Nanobody Recognition of an Acidic Surface on a Dyadobacter Protein

The starting design is a nanobody that lays its CDR1 and CDR3 loops against the strands and acidic loops of its target, a Por secretion system C-terminal sorting domain-containing protein from Dyadobacter. All structures and binding outcomes described here are computed predictions, not measurements.

Target sequence: MKYLYALLFTALFWSCNNPPEIEAEPVLTLVTYPNPSRELIRIYVKNDIQAQFTLQIFDPEGEVVYEGSVPEGDPTNDFVISVTDFGTGAFHAVLRMNGSVYTKKFMVL

Starting nanobody: QLQLVESGGGLVQAGGSMRLSCAASRNIRNYIMGWHRQAPGKQRELVAKIEREITDYADSVKGRFTISRDNTKNTVYLQMNSLKVEDTAVYYCAARRRQVKSPYWGQGTQVTVSS

The two are predicted to dock like this:
Amino acid sequence: MKYLYALLFTALFWSCNNPPEIEAEPVLTLVTYPNPSRELIRIYVKNDIQAQFTLQIFDPEGEVVYEGSVPEGDPTNDFVISVTDFGTGAFHAVLRMNGSVYTKKFMVL
Amino acid sequence: QLQLVESGGGLVQAGGSMRLSCAASRNIRNYIMGWHRQAPGKQRELVAKIEREITDYADSVKGRFTISRDNTKNTVYLQMNSLKVEDTAVYYCAARRRQVKSPYWGQGTQVTVSS
């Protein structure tokens, strides 16, 4: 339940008592699947406000093998990325959005 | 980080030949490798690129320049024949992944073609 409705018109408008936890919903911001991957990795970014973000994938040696940037106001948030030329091993997806960094590890076979 | 080091540049007379080399610090098998050049006062332009076995060339160098690579040496070459004064530029090696727009660049090597 996201919303604080009631407070609302009460006499003192005290209302805004509890800072809403709405922005801190227990929803994963960066999701990657499948793990392990053989041909593709799907990446979902929770970005309800359509903030600008960058998405990179790093190989086991720390080299960038994928790079994408989405400007503010763009609804793009779901990526299907070929991994067939990435090599094998442990990869990291890195999302930079709203001054925060989110990381997910996945394996490529 | 992938590092690229160019060599082989210098002074050559028009009509001559020169071979540039670009040594990469890591395996380049899965990279699109390229040579770019920048003459004084001009924009950097693509000269040649190679992805696996597929090569592509700027119109101004077709038939005169050949890009090749040796994956066992992590090295890319640019063979330049029938050089013209207009080929005078700093030549840069570039490497990028198919799904990465930003390339890694070398420091450049000067090629000067005198008449």

Numbering runs sequentially along each chain and follows no antibody scheme. Residues cited from 59 to 87 belong to the target, and all others to the binder.

In CDR3, Q99 pairs its backbone with target E67, V100 lies along target V64 to E67, R97 reaches V65 and D85, and Y104 hydrogen-bonds to E63. In CDR1, R26 faces target E61 and E63, while N30 meets D85. The binder's first two residues also reach E63. Each trial mutates the best design so far, called the working design, and is compared with it.

Trial 1 introduces R97F/S102H. R97 rests on target V65 and hydrogen-bonds to the D85 backbone, while S102 only grazes E67. Predicted affinity is much lower, and the model cannot place the variant reliably. Phenylalanine cannot make arginine's side-chain hydrogen bonds, a plausible cause, although either mutation could be responsible.

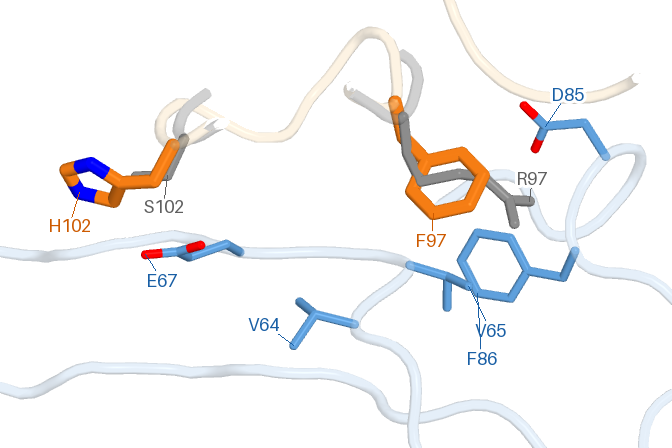
R97F/S102H overlaid on the earlier pose, with old side chains gray, new ones orange, and target V64, V65, E67, D85 and F86 blue. Here and below, any dashes link polar atoms that lie close in one sampled model; the description keeps to bonds found in a majority of the models.

Trial 2 makes R26Q/N30G in CDR1. R26 forms salt bridges with target E61 and E63, and N30 hydrogen-bonds to the D85 backbone. This variant is expected to be a far weaker binder and has no dependable pose. Losing a charge at one target loop and a side chain at the other may loosen CDR1 at both.

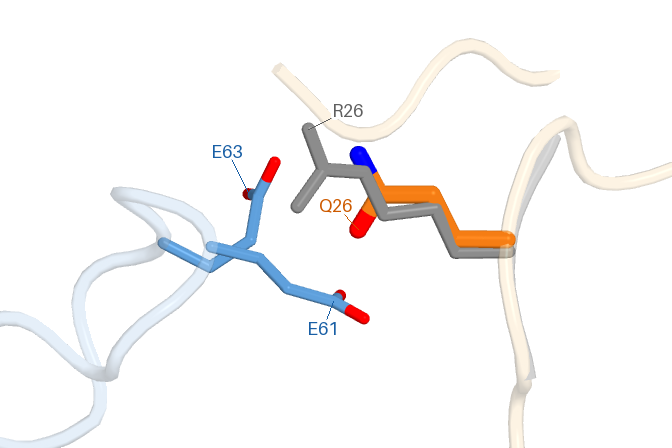
R26Q overlaid on the earlier pose beside target E61 and E63.

Trial 3 tests N30F/Q99V. N30 sits against target D85, while Q99 leans on Y66 and hydrogen-bonds to the backbones of E67 and S82. By the model, the variant is much less likely to bind, and its placement is uncertain. Valine may be too short to reach S82, but its effect cannot be separated from the phenylalanine's.

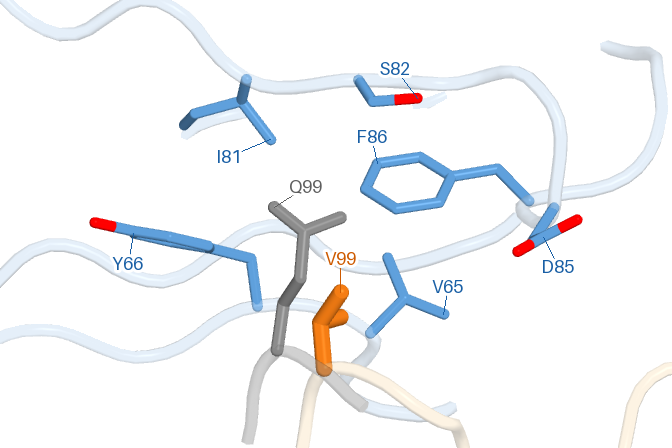
Q99V among target V65, Y66, I81, S82, D85 and F86.

Trial 4 changes only that glutamine beside target Y66, E67 and S82, with Q99Y. Predicted affinity is higher, and the variant becomes the working design. Y99 keeps the hydrogen bonds and the contact with Y66 while extending to target I81 and F86. The likely advantage is a ring that fills this hydrophobic patch yet still carries a polar tip. Elsewhere, binder Y31 engages target E63, the binder's first two residues release it, and binder E51 comes near the like-charged D85.

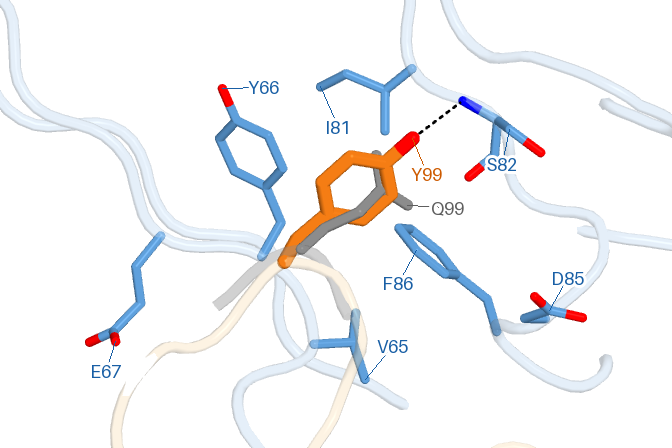
Q99Y with target Y66, E67, I81, S82 and F86.

Trial 5 makes R97I. In the working design, R97 forms salt bridges with target D59 and E63 as well as touching V65 and the D85 backbone. The mutant is expected to bind much more weakly, and no trustworthy complex emerges. Isoleucine might suit V65, but it presumably cannot replace the polar interactions.

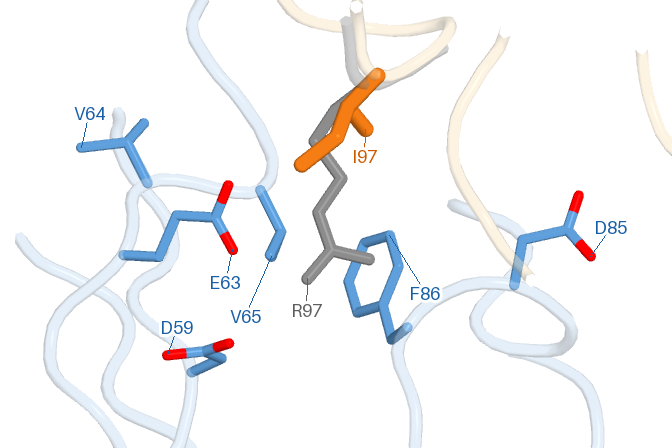
R97I overlaid on the earlier pose near target D59, E63, V65 and D85.

Trial 6, R26E, reverses the charge of a residue now paired with target D59, E61 and E63. Binding becomes far less likely, by the model. With no settled pose to inspect, repulsion between the new glutamate and this acidic loop is the natural inference.

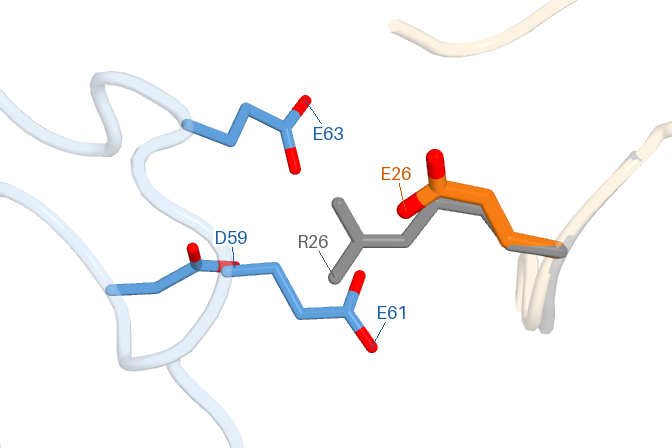
R26E overlaid on the earlier pose beside target D59, E61 and E63.

Trial 7 exchanges the same salt-bridging arginine for a neutral amide, R26N. Predicted affinity is again much lower. N26 only brushes target E61, and E63 loses its contacts with binder Y31 and its salt bridge to R97, though it regains Q1. Avoiding repulsion is apparently insufficient, and the site seems to need positive charge, reach or both.

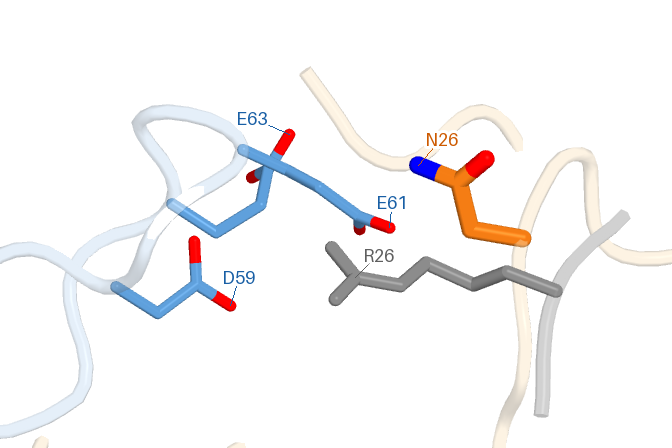
R26N facing target D59, E61 and E63.

Trial 8 applies R97G/S102K. R97 links the target's acidic loop to V65 and D85, whereas S102 has no lasting contact. The result is expected to be a far weaker binder, and its position on the target is unresolved. Net charge is unchanged, which suggests that the location of the charge matters, although glycine may also make CDR3 too flexible.

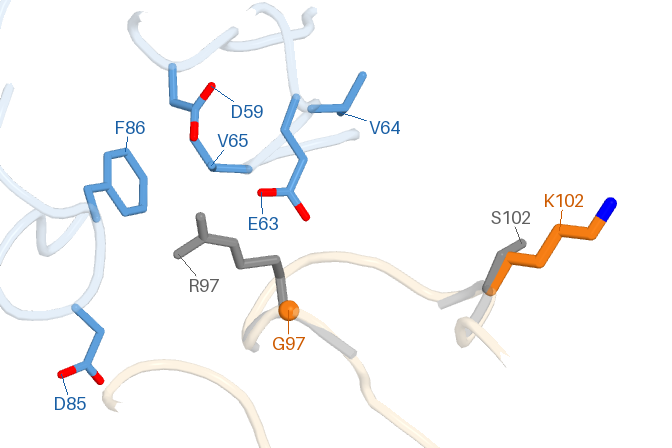
R97G/S102K overlaid on the earlier pose near target D59, E63, V65 and D85.

Trial 9, V100N, alters the residue lying along target V64, V65, Y66 and E67. The model makes this variant much less likely to bind and finds no convincing arrangement for it. Valine is nonpolar and favors an extended backbone, so it probably suits this strand better than an amide that is costly to bury.

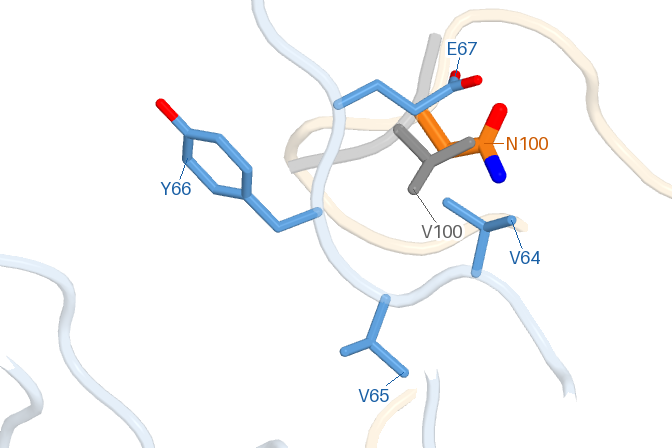
V100N overlaid on the earlier pose along target V64 to E67.

Trial 10 makes Y99H, changing the ring that sits against target Y66, I81 and F86. Predicted affinity falls steeply, and the pose becomes unreliable. Histidine is smaller and more polar than tyrosine, and it may be unable to cover the hydrophobic patch while also reaching S82.

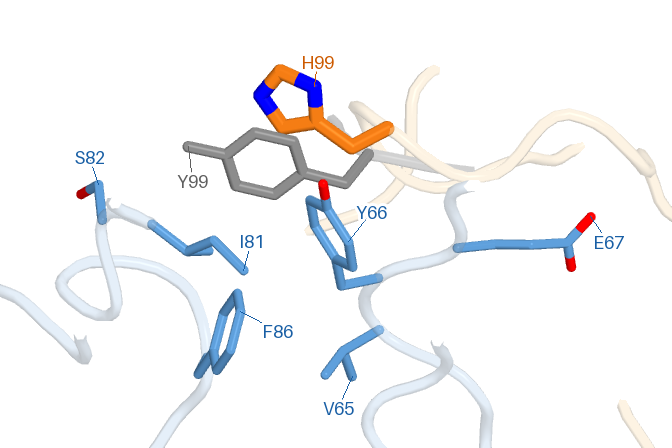
Y99H among target Y66, E67, I81, S82 and F86.

Trial 11 places tyrosine at the arginine that pairs with target D59 and E63, as R97Y. A much weaker binder is expected, with no well-defined complex. A large side chain capable of hydrogen bonding thus seems no substitute for arginine's charge and shape.

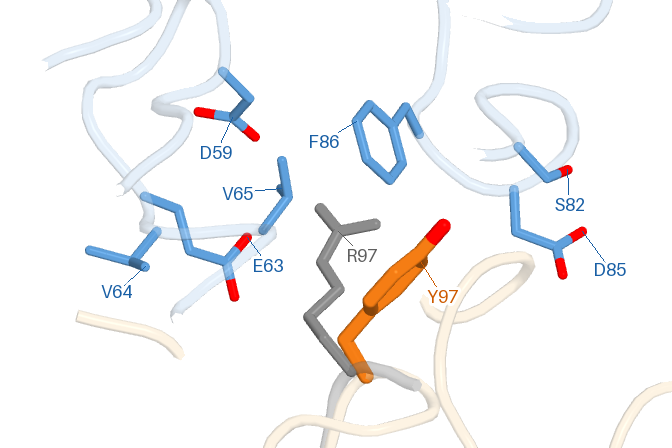
R97Y overlaid on the earlier pose near target D59, E63, V65, D85 and F86.

Trial 12, R26A, shortens the CDR1 partner of target D59, E61 and E63 to a methyl group. Predicted affinity is far lower. A26 makes no persistent contact, and binder Y31 and R97 lose their interactions with E63, as they do with asparagine. This recurrence suggests that R26 also helps hold other binder residues against the loop.

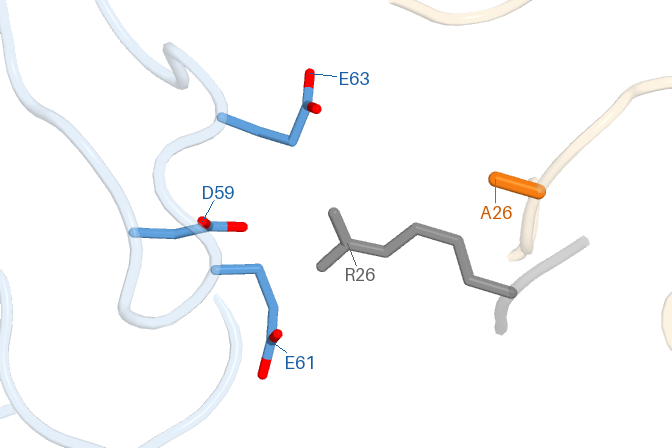
R26A beside target D59, E61 and E63.

Trial 13 replaces that arginine at the acidic loop with a hydrophobic residue, R26L. The variant is much less likely to bind, by the model. L26 does rest on target E63, but Y31 no longer packs there, R97 loses its bridge to E63, and Y99 loses its hydrogen bond to S82. Nonpolar contact apparently cannot stand in for charge pairing.

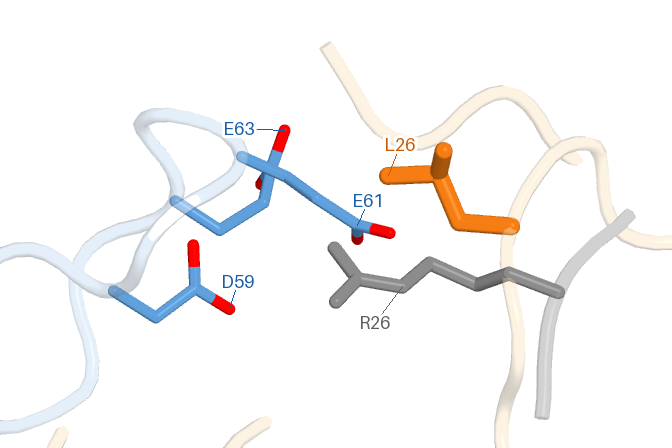
R26L with target D59, E61 and E63.

Trial 14 introduces N30Y/R96K. N30 lies against target D85, and R96 has no stable partner on the target. This variant is expected to be a stronger binder, and both mutations enter the working design. Y30 spreads across target D85, F86 and G87, while binder R26 and Y104 gain packing against E63. K96 remains out of steady contact, so the broader tyrosine surface is the more visible explanation, but the trial does not isolate it.

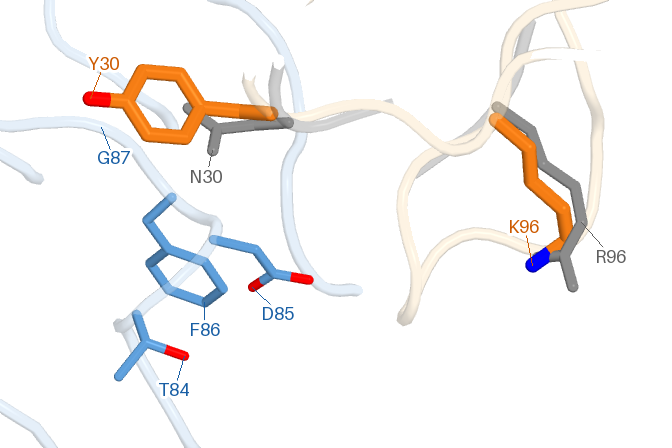
N30Y/R96K with target T84, D85, F86 and G87.

Trial 15 tests Y30N/K101P, where Y30 covers target D85 to G87 and K101 skims E67. Predicted affinity is lower. N30 touches only D85, and P101 stays marginal. Binder R26 loses its bridge to D59 and Y31 leaves E63, although R26 and L2 gain hydrogen bonds to that loop. The outcome fits a useful role for Y30, but proline's constraint on the CDR3 backbone could also contribute.

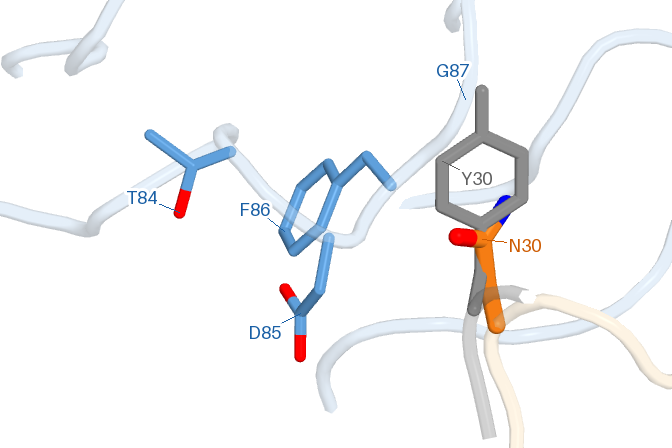
Y30N beside target T84, D85, F86 and G87.

Trial 16 makes M33F at a CDR1 position with no sustained target contact. By the model, the variant is more likely to bind, and it becomes the working design. F33 does not engage the target either. Binder R97 gains packing on E63, while R26 loses its packing there and Y30 draws away from F86. These shifts do not explain the gain, which may arise from how phenylalanine supports the loops within the nanobody.

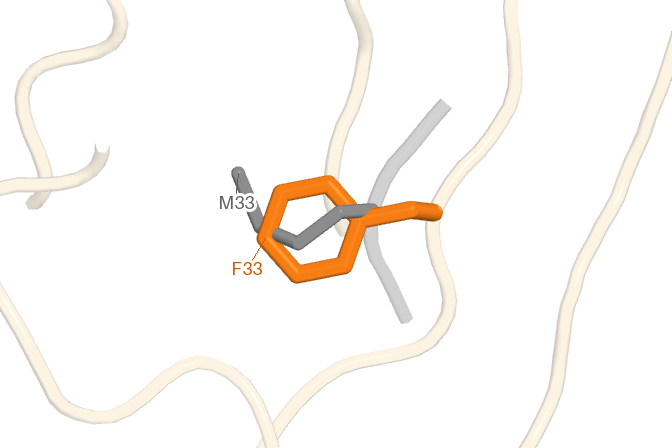
M33F, with no target residue close enough to be drawn.

Trial 17, Y30H, changes the ring now resting on target D85 and G87. The mutant is expected to be a much weaker binder. H30 nevertheless touches D85, F86 and G87, so local contacts give little explanation. Binder E51 moves near the like-charged D85 and Y104 loses packing on E63, which may indicate a less favorable fit overall.

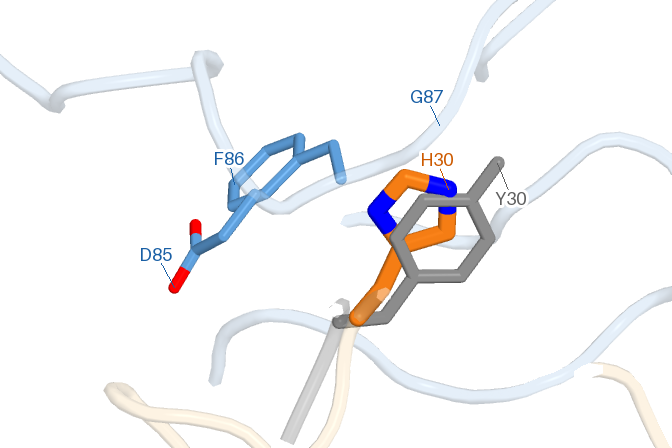
Y30H against target D85, F86 and G87.

Trial 18 makes R29K at a residue that only grazes target D85. Predicted affinity is essentially unchanged, and the working design keeps R29. K29 is just as peripheral, and binder R26 loses its packing on E61. Either positive side chain appears adequate at this edge of the interface.

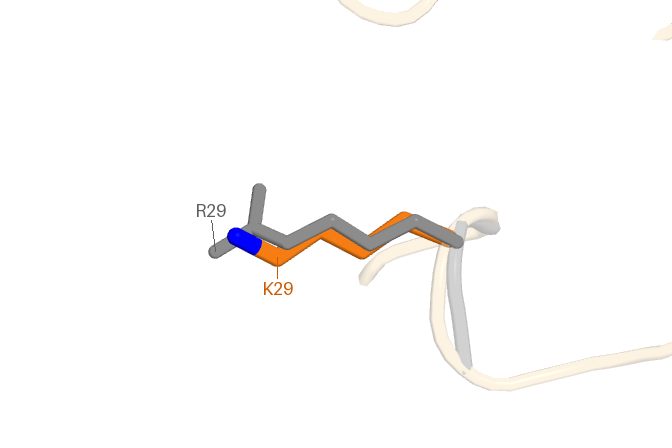
R29K, with no target residue near enough to appear.

Trial 19 applies Y30R/R52Y. Y30 lies on target D85 and G87, and R52 in CDR2 hydrogen-bonds to T84. Binding is far less likely, by the model. R30 covers D85 to G87 and Y52 hydrogen-bonds to D85 and rests against it, but binder R26, Y31 and R97 all lose packing at E61 or E63. The new contacts at one target loop may come at the expense of the other, though neither mutation can be singled out.

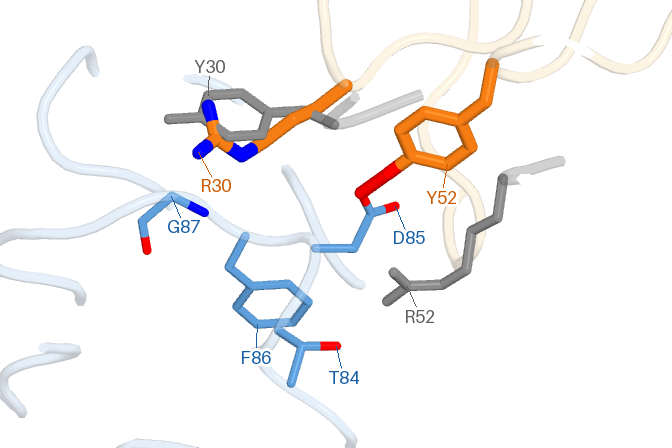
Y30R/R52Y with target T84, D85, F86 and G87.

The best design overall is therefore that of trial 16, which carries N30Y/M33F/R96K/Q99Y. Its predicted affinity is much higher than that of the starting design, and its interface is modelled with confidence.

Final nanobody: QLQLVESGGGLVQAGGSMRLSCAASRNIRYYIFGWHRQAPGKQRELVAKIEREITDYADSVKGRFTISRDNTKNTVYLQMNSLKVEDTAVYYCAAKRRYVKSPYWGQGTQVTVSS

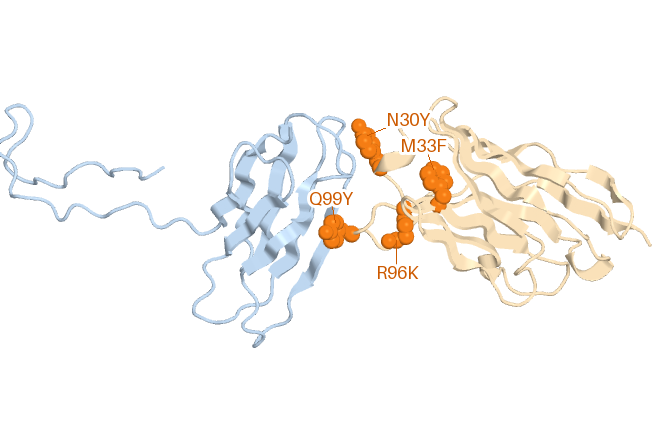
The whole final complex, with the target pale blue, the binder pale orange, and side chains that differ from the start as orange spheres.

The predictions favor a binder that combines precisely placed positive charge with close packing along the target's strands. Arginines at 26 and 97 pair with target D59 and E63, supported by Y31 and Y104 at E63, while R98 forms a salt bridge with D85 and R52 hydrogen-bonds to T84. At 99, the favored residue is tyrosine, which covers target Y66, I81 and F86 while retaining hydrogen bonds to E67 and S82. Beside it, nonpolar valine at 100 lies along V64 to E67. Tyrosine at 30 is preferred over the loop from D85 to G87, and phenylalanine at 33 seems to help indirectly. The changes to avoid, by the same predictions, are neutral or acidic residues at 26, uncharged residues at 97, histidine in place of the tyrosine at 30 or 99, and a polar amide at 100.